Target, an Lcl C-terminal domain-containing protein from Nitrospinota: MEADLLWSKNDSRQELAKWLNWDEAKAYAKACNEQKYLGYSDWRLPAKSELRNLFKNSDAYRELFLNEPKKIKQVVSNYKGGGESSFWTCETRFDSYAWKSYFPSGKELCVDPQVSTTGTSIRLVRDL
Starting binder, a nanobody: EVQLVESGGGLVQTGDSLRLSCAASGSPISLLSVAWFRQAPGKQRELVARVAFPFPPEYADFAKVRFTISRDTAKQTVYLQMSSLRPEDTAVYYCAVIRSGGEYWGQGTQVTVSS

Computed backbone of the complex, before any changes:
Amino acid sequence: MEADLLWSKNDSRQELAKWLNWDEAKAYAKACNEQKYLGYSDWRLPAKSELRNLFKNSDAYRELFLNEPKKIKQVVSNYKGGGESSFWTCETRFDSYAWKSYFPSGKELCVDPQVSTTGTSIRLVRDL
Amino acid sequence: EVQLVESGGGLVQTGDSLRLSCAASGSPISLLSVAWFRQAPGKQRELVARVAFPFPPEYADFAKVRFTISRDTAKQTVYLQMSSLRPEDTAVYYCAVIRSGGEYWGQGTQVTVSS
């Protein structure tokens, strides 16, 4: 875990049972700040490097991800079982594409920020 | 921890409207994904509609035209407005909050639509 960072306990899929595109992830972070999610109002999207550091302990992070009830996955999410999940970052390329990072592989791709992508969510972070 | 209580079910005629209510306590509904499910006799429980702030509601195909989910955060209540009811809408309707830390379900409210 990076010194001086605090990560939210749950990601957005764990909280909402919903996958997000990048624009929706930014809207979610804004809403969390307005509502003082977990008592804080300074949440942000993580950088690629911050996710890489978080994923270094992939077994621990995998256990958190798999704590989802299977019934919720089948009813309210279009998630494909057995594949990787991906997470939005705050970073863009050419001001047109948004970077996301895959768990557990660490693969990074940039994609259209408005395309709805099954399996993509956000785990919020704050400095301190 | 969230507690949910449904109300508003009953016996109605084909073509009638009915509004179901789901009163929530424990956590602000403005940060939750709240859904209505239904279960007809002999069938599996199925999603009707759900809402997660700040996003638009999602509906099952059968509900898209005739049903509307909404919420009143001041009253901590989620509603399902059902219009043009049909006998096939007969079911127990459940309110649920679904997240990885737990599923929270109400006891259900019966809706019966007669011919």
């Amino acid at each position: 875990m990076e010194a001086d960072l605090l990560w939210s306990k749950n990601d957005s899929r764990q909280e909402l049972a919903k996958w997000l595109n990048w624009d929706e992830a930014k809207a979610y972070a804004k809403a969390c700040n307005e509502q003082k999610y977990l008592g804080y109002s300074d949440w942000r999207l993580p950088a690629k490097s911050e996710l890489r550091n978080l994923f270094k302990n992939s077994d621990a992070y995998r256990e958190l991800f798999l704590n989802e009830p299977k019934k919720i996955k089948q009813v309210v999410s279009n998630y494909k079982g057995g594949g990787e999940s991906s997470f939005w970052t705050c970073e863009t390329r050419f001001d047109s594409y948004a970077w996301k990072s895959y768990f557990p592989s660490g693969k990074e791709l940039c994609v259209d920020p408005q395309v709805s992508t099954t399996g993509t969510s956000i785990r919020l972070v704050r400095d301190l | 921890e969230v507690q949910l209580v449904e109300s508003g079910g009953g016996l109605v005629q084909t073509g009638d409207s009915l509004r179901l209510s789901c009163a929530a306590s424990g956590s602000p509904i403005s940060l939750l994904s709240v859904a209505w499910f239904r279960q007809a006799p002999g069938k599996q429980r199925e999603l009707v509609a759900r809402v997660a702030f700040p996003f638009p509601p999602e509906y099952a195909d059968f509900a898209k035209v005739r049903f509307t989910i909404s919420r009143d955060t001041a009253k901590q209540t989620v509603y399902l407005q059902m219009s043009s009811l049909r006998p096939e809408d007969t079911a127990v309707y459940y309110c649920a909050v679904i997240r990885s830390g737990g599923e929270y379900w109400g006891q259900g409210t019966q809706v019966t639509v007669s011919s």

Residues are numbered sequentially along each chain as shown, not by an antibody scheme. The target site combines helical residues (Arg13, Gln14, Glu15, Leu16, Glu24, Ala27, Tyr28, Ala31, Cys32, Gln35, Lys71, Ile72, Val75) with loop residues (Ala17, Lys18, Leu20, Tyr37, Pro69, Val76, Ser77). It offers greasy patches edged by charge: lysines and an arginine, but also two glutamates. Every structure and every outcome here is computed, not measured, so whether any of these designs binds is unknown. The starting binder has no reliable modelled placement on the target. Each candidate is compared with the working design, which changes only when a candidate is carried forward.

The first candidate is L31Y/F55I, with one mutation in CDR1 and one in CDR2. Without a dependable pose, the contacts of Leu31 and Phe55 in the binder cannot be stated. The pair ranks worse in the prediction, and the working design stays as it is. The candidate has no trustworthy pose either, so the contacts give no reason, and the two mutations cannot be judged separately.

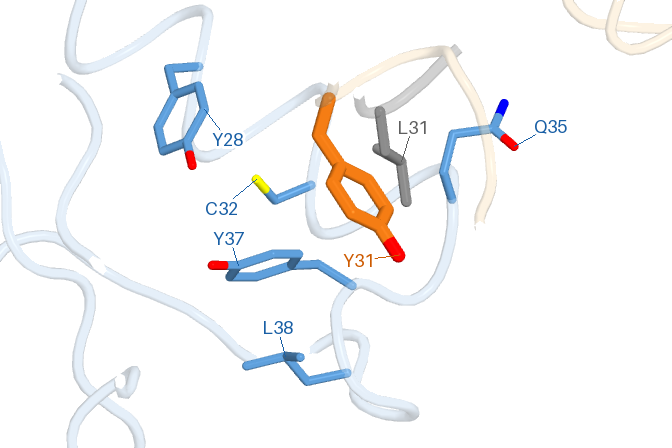
Close-up of L31Y, with the old side chain in gray, the new one in orange and the target's Tyr28, Cys32, Gln35, Tyr37 and Leu38 in blue. Here and below, any dashes link polar atoms that lie close in one sampled model; the text counts only contacts that most of the models share.

The next candidate is E103L, in CDR3. It replaces an acidic side chain with a greasy one, and the contacts of the old Glu103 are again unknown. The mutation is predicted to be advantageous and is carried forward. Leu103 makes no steady contact with the target in its model, so the contacts do not explain the gain.

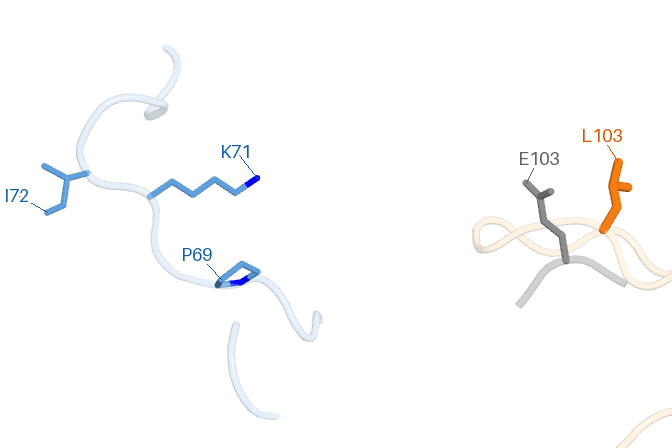
Close-up of E103L, with the target's Pro69, Lys71 and Ile72.

S100G is also in CDR3. In the working design, the binder's Ser100 shares a backbone-to-backbone hydrogen bond with the target's Gln14 and rests against that residue. Predicted affinity rises, and Gly100 joins the working design. The pose shifts: the Gly100 backbone now hydrogen-bonds to Asn10 and Glu15. Binder residues Phe37, Ala52 and Pro54 gain contacts with Val75, Leu16 and Ala31, while Pro28 and Ser30 leave Gln35 and Leu31 leaves Ala31. Glycine's small size may help the loop settle in this new position.

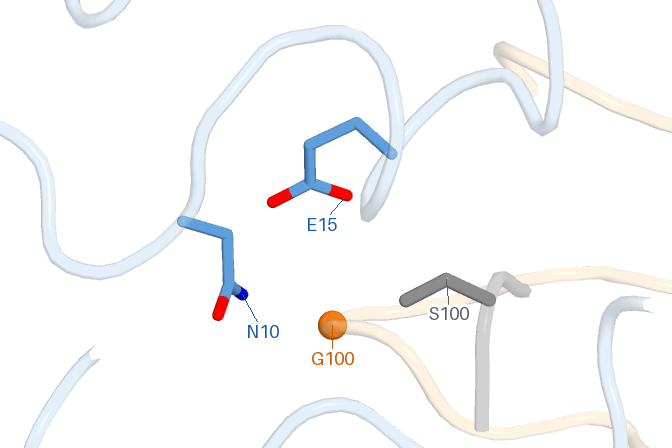
Close-up of S100G, with the old binder laid onto the new pose and the target's Asn10 and Glu15 shown.

F53M turns to CDR2, where the binder's Phe53 lies against the target's Ala31 and Gln35. The mutation is predicted to be tolerated, with no real change in rank, and it is not kept. Met53 still touches Gln35 but not Ala31, and Ile98 of the binder loses Ile72. One greasy side chain has replaced another, which may be why so little changes.

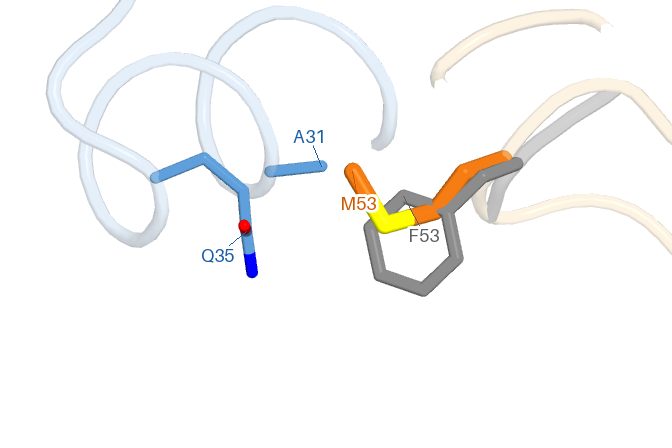
Close-up of F53M, with the target's Ala31 and Gln35.

I98Y tests a large aromatic residue in CDR3, where the binder's Ile98 sits against Ile72 and Val75 of the target. The candidate ranks worse by prediction and is dropped. Tyr98 contacts Ala17 instead. Ser30 and Leu31 pick up Gln35, but Gly100 loses its backbone hydrogen bond to Glu15 and Leu103 loses Lys71. Tyrosine is probably too bulky and polar for a spot lined by aliphatic side chains.

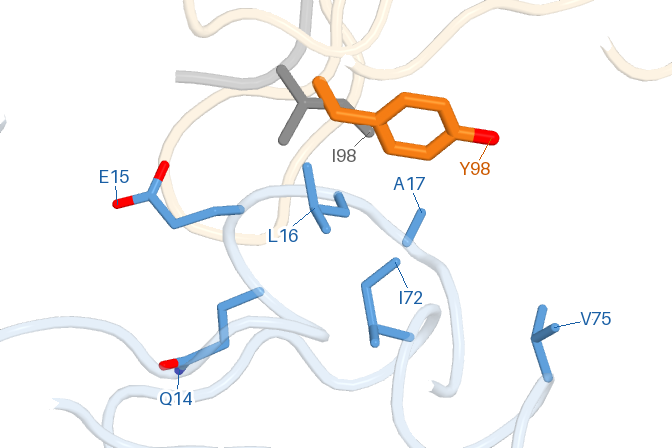
Close-up of I98Y, with the target's Gln14, Glu15, Leu16, Ala17, Ile72 and Val75.

F53N returns to CDR2 and puts a small polar side chain where Phe53 covers Ala31 and Gln35. Predicted affinity stays about level, and Phe53 remains in the working design. Asn53 hydrogen-bonds to Gln35, as does the binder's Ser30. Polar contact with a polar glutamine may make up for the lost greasy surface.

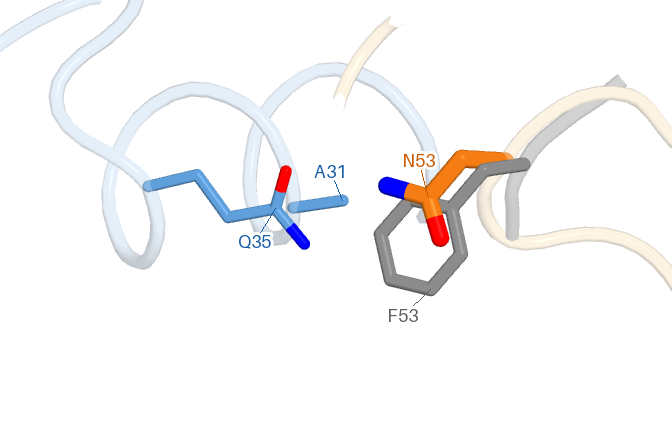
Close-up of F53N, with the target's Ala31 and Gln35.

F55M, also in CDR2, changes a residue with a broad footprint: the binder's Phe55 packs against Leu16, Lys18, Leu20 and Glu24 of the target. The mutation is predicted to be severely damaging and is rejected. The model no longer gives a reliable pose, so no replacement contacts can be read. Methionine is greasy too, so the likely loss is the broad aromatic ring.

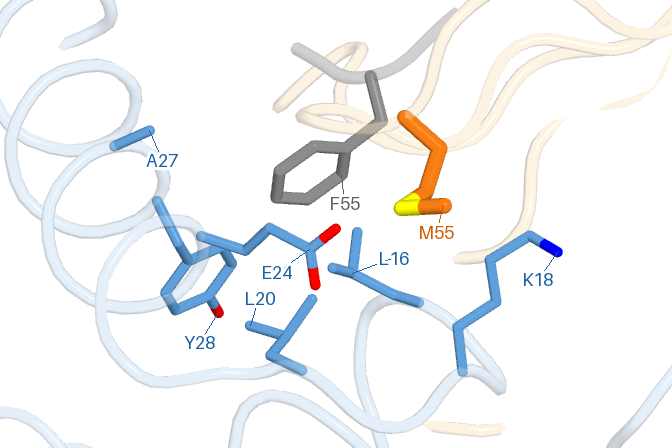
Close-up of F55M, with the target's Leu16, Lys18, Leu20, Glu24, Ala27 and Tyr28.

I98V goes back to CDR3 and trims the side chain that rests on Ile72 and Val75. This one is predicted to be helpful, and Val98 is carried forward. The contacts do not show why: Val98 only grazes Gln14, Glu15, Leu16 and Ala17, while Pro54 loses Ala27 and Gly100 loses its backbone hydrogen bond to Glu15. A slightly smaller aliphatic side chain may simply fit better here.

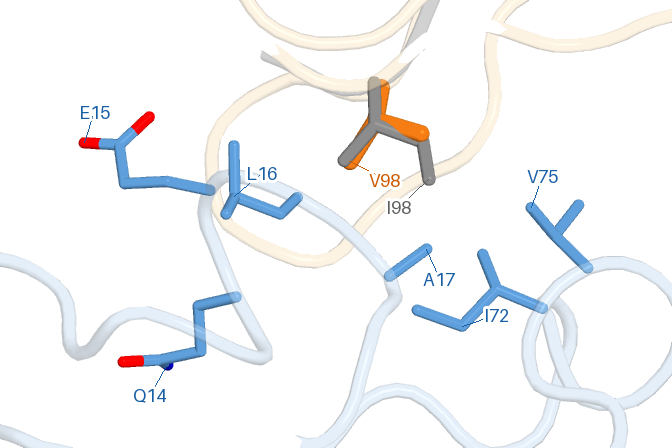
Close-up of I98V, with the target's Gln14, Glu15, Leu16, Ala17, Ile72 and Val75.

L32I/A52P pairs a CDR1 mutation with a CDR2 one. In the working design, Leu32 of the binder touches Glu15 and Ala52 touches Leu16. Together the mutations bring a predicted loss, and neither is kept. Ile32 has no steady partner and Pro52 moves to Lys18, although Gly100 regains its backbone hydrogen bond to Glu15. Proline's rigidity could disturb the loop, but the pair does not show which mutation does the harm.

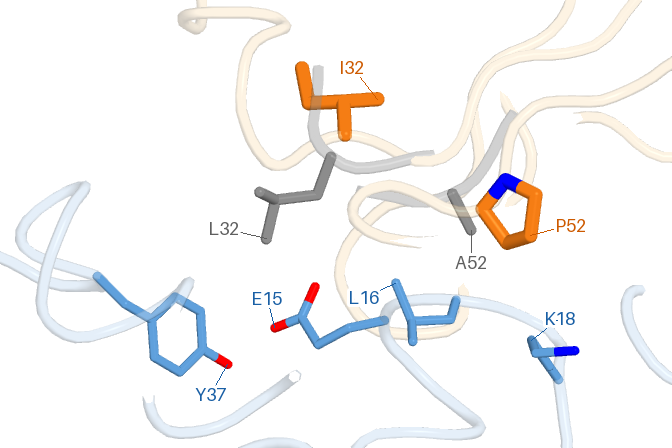
Close-up of A52P and L32I, with the target's Glu15, Leu16, Lys18 and Tyr37.

E58L removes an acidic residue from CDR2, where the binder's Glu58 forms a salt bridge with Lys18 of the target. Predicted affinity falls sharply, and Glu58 stays. No dependable pose remains. Leucine cannot pair with the lysine's positive charge, which is the plainest likely reason.

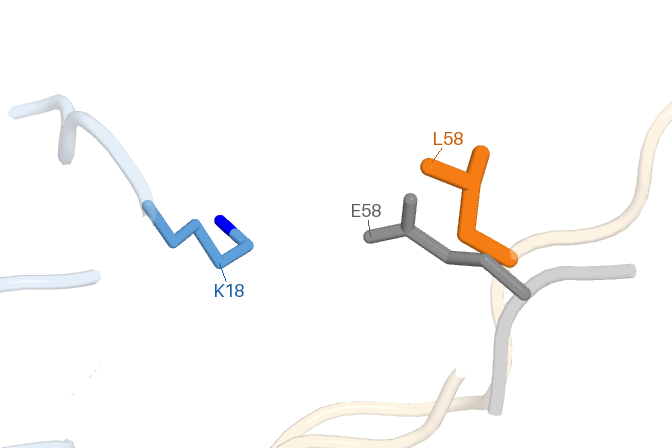
Close-up of E58L, with the target's Lys18.

S30L/F53G changes CDR1 and CDR2 together. Ser30 of the binder has no steady contact, while Phe53 still covers Ala31 and Gln35. The pair ranks far better in the prediction, and both mutations enter the working design. Leu30 now packs against Gln35, joined there by Pro28, and Leu31 reaches Ala31 and Cys32. Gly53 only skims Leu16, and Ala52 loses its firm hold on that residue. Greasy cover from CDR1 may be replacing what Phe53 supplied, but the gain belongs to the pair, since neither mutation is tested alone.

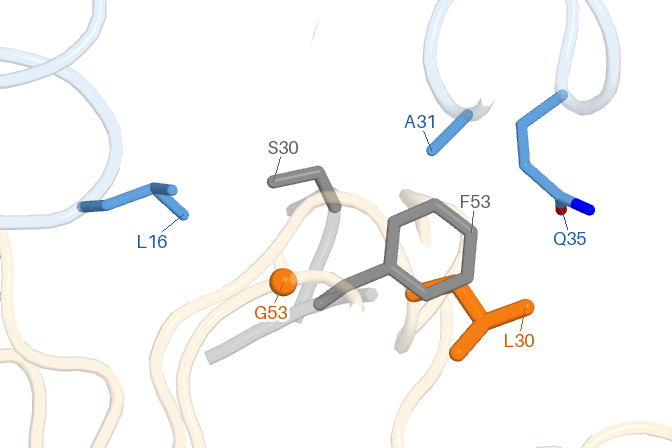
Close-up of F53G and S30L, with the target's Leu16, Ala31 and Gln35.

R99N swaps a long, charged CDR3 side chain for a short, neutral one. The binder's Arg99 lies only loosely near Gln14, Glu15, Ala17 and Ile72. The mutation is predicted to be harmless, with rank about unchanged, and Arg99 is retained. Asn99 grazes Gln14 alone, and Gly100 loses its backbone-to-backbone hydrogen bond with Gln14. Arg99 was probably contributing little, given such light contact.

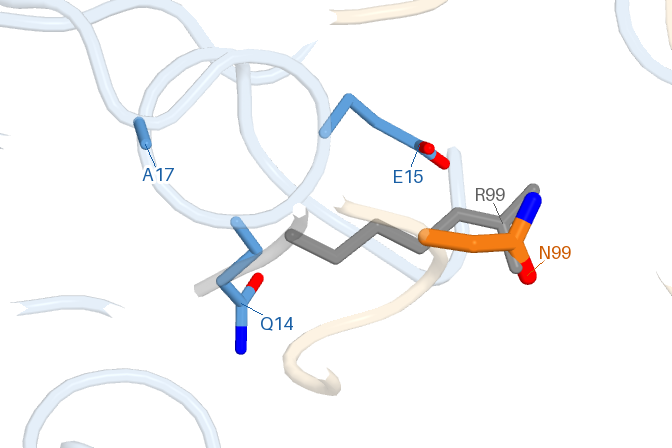
Close-up of R99N, with the target's Gln14, Glu15 and Ala17.

G102S adds a small hydroxyl-bearing side chain in CDR3, where the binder's Gly102 just brushes Ile72. It makes no clear difference to the predicted rank, and the working design keeps glycine. Ser102 brushes Lys71 instead. One faint contact replaces another, in keeping with the flat result.

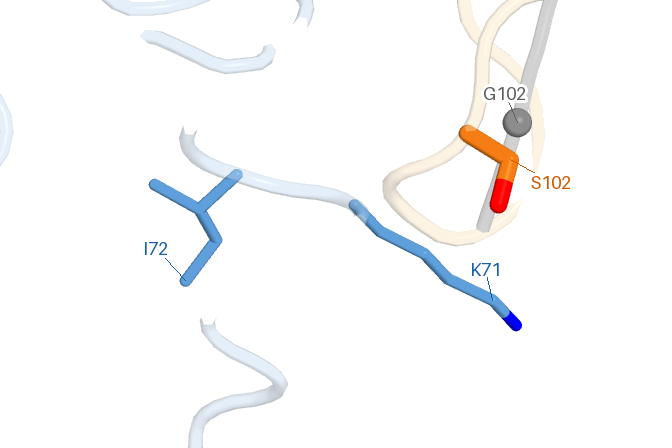
Close-up of G102S, with the target's Lys71 and Ile72.

A52I enlarges a CDR2 side chain that lightly touches Leu16 and Lys18. The prediction is neutral, and Ala52 stays. Ile52 packs more firmly on Lys18, yet this brings no predicted gain, perhaps because a greasy side chain leaves the lysine's charge unanswered.

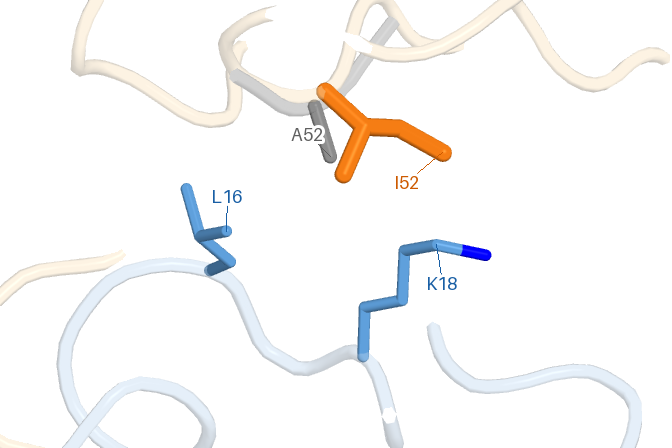
Close-up of A52I, with the target's Leu16 and Lys18.

G100W places a very large aromatic residue in CDR3, where the binder's Gly100 shares a backbone-to-backbone hydrogen bond with Gln14. Predicted affinity barely moves, and glycine is kept. Trp100 preserves that bond and spreads over Arg13, Gln14, Ala17, Trp19, Pro69, Ile72 and Tyr79. The contacts do not explain why so much added surface earns nothing.

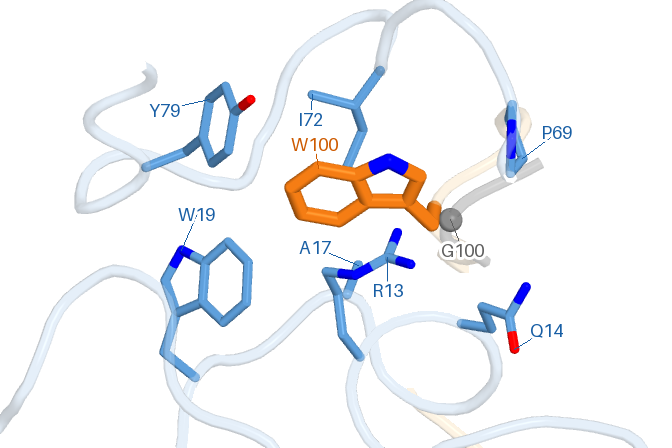
Close-up of G100W, with the target's Arg13, Gln14, Ala17, Trp19, Pro69, Ile72 and Tyr79.

L103H revisits CDR3, where the binder's Leu103 now packs against Lys71. The mutation is predicted to be tolerated, ranking about level, and is not adopted. His103 has no steady contact, and Phe37 loses Val75. Leu103's contact with Lys71 is therefore probably not essential.

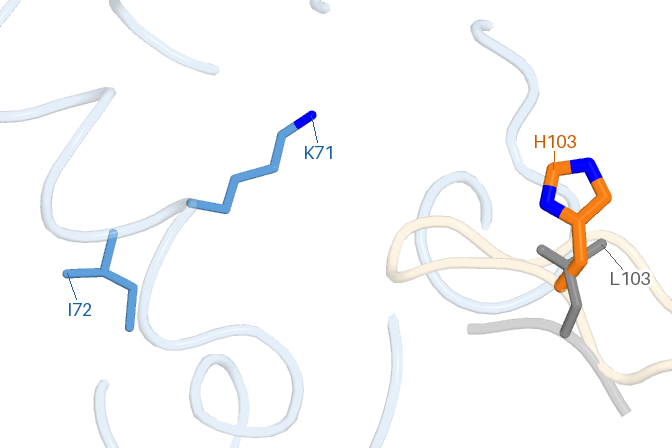
Close-up of L103H, with the target's Lys71 and Ile72.

The best design overall is the working design formed by S30L/F53G on top of E103L, S100G and I98V: EVQLVESGGGLVQTGDSLRLSCAASGSPILLLSVAWFRQAPGKQRELVARVAGPFPPEYADFAKVRFTISRDTAKQTVYLQMSSLRPEDTAVYYCAVVRGGGLYWGQGTQVTVSS

It is predicted to rank far better than the starting binder, and its modelled interface is now confident.

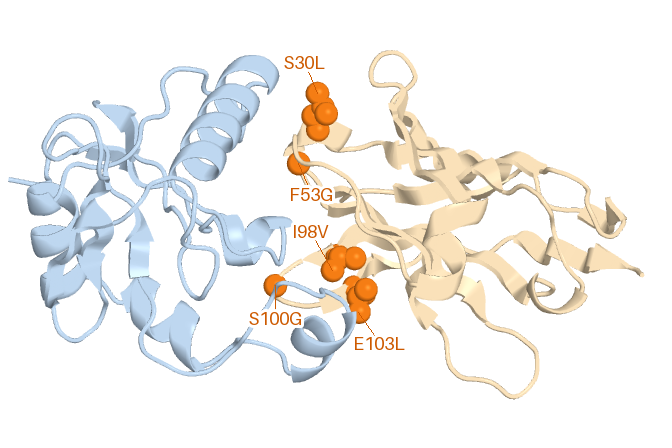
The whole final complex, with the target in pale blue, the binder in pale orange and the side chains that differ from the start as orange spheres.

For this target, the predictions favor a binder that keeps an aromatic residue at position 55. Phe55 spans Leu16, Lys18, Leu20, Glu24 and Tyr28 in the final model, and methionine there is predicted to be very costly. They also favor an acid at position 58. Glu58 pairs with Lys18 in earlier models and hydrogen-bonds to Ser77 in the final one, and leucine does badly there.

CDR1 appears to want greasy side chains: Pro28, Leu30 and Leu31 gather around Gln35, with Leu31 also reaching Ala31, Cys32 and Tyr37. The support for Leu30 is tied to Gly53, because the two arrived together. Position 53 itself tolerated methionine and asparagine when Ser30 was present. Polar reach helps as well, since the side chains of Ser33 and Arg50 hydrogen-bond to the target's backbone, at Leu16 for both and also at Ala17 for Arg50, though neither residue was varied.

In CDR3, position 98 favors a compact aliphatic residue, valine over isoleucine, and disfavors tyrosine. Position 100 does better with glycine than serine, while tryptophan adds contact without predicted benefit. At position 103, leucine improves on glutamate, but histidine does about as well, so leaving out the acid may matter more than being greasy. Positions 99 and 102 look forgiving of the single changes tried, as does position 52 toward isoleucine; proline at 52 is doubtful, having been tested only alongside L32I. The main things to avoid are losing the ring at 55, losing the acid at 58 and putting a bulky, polar aromatic at 98.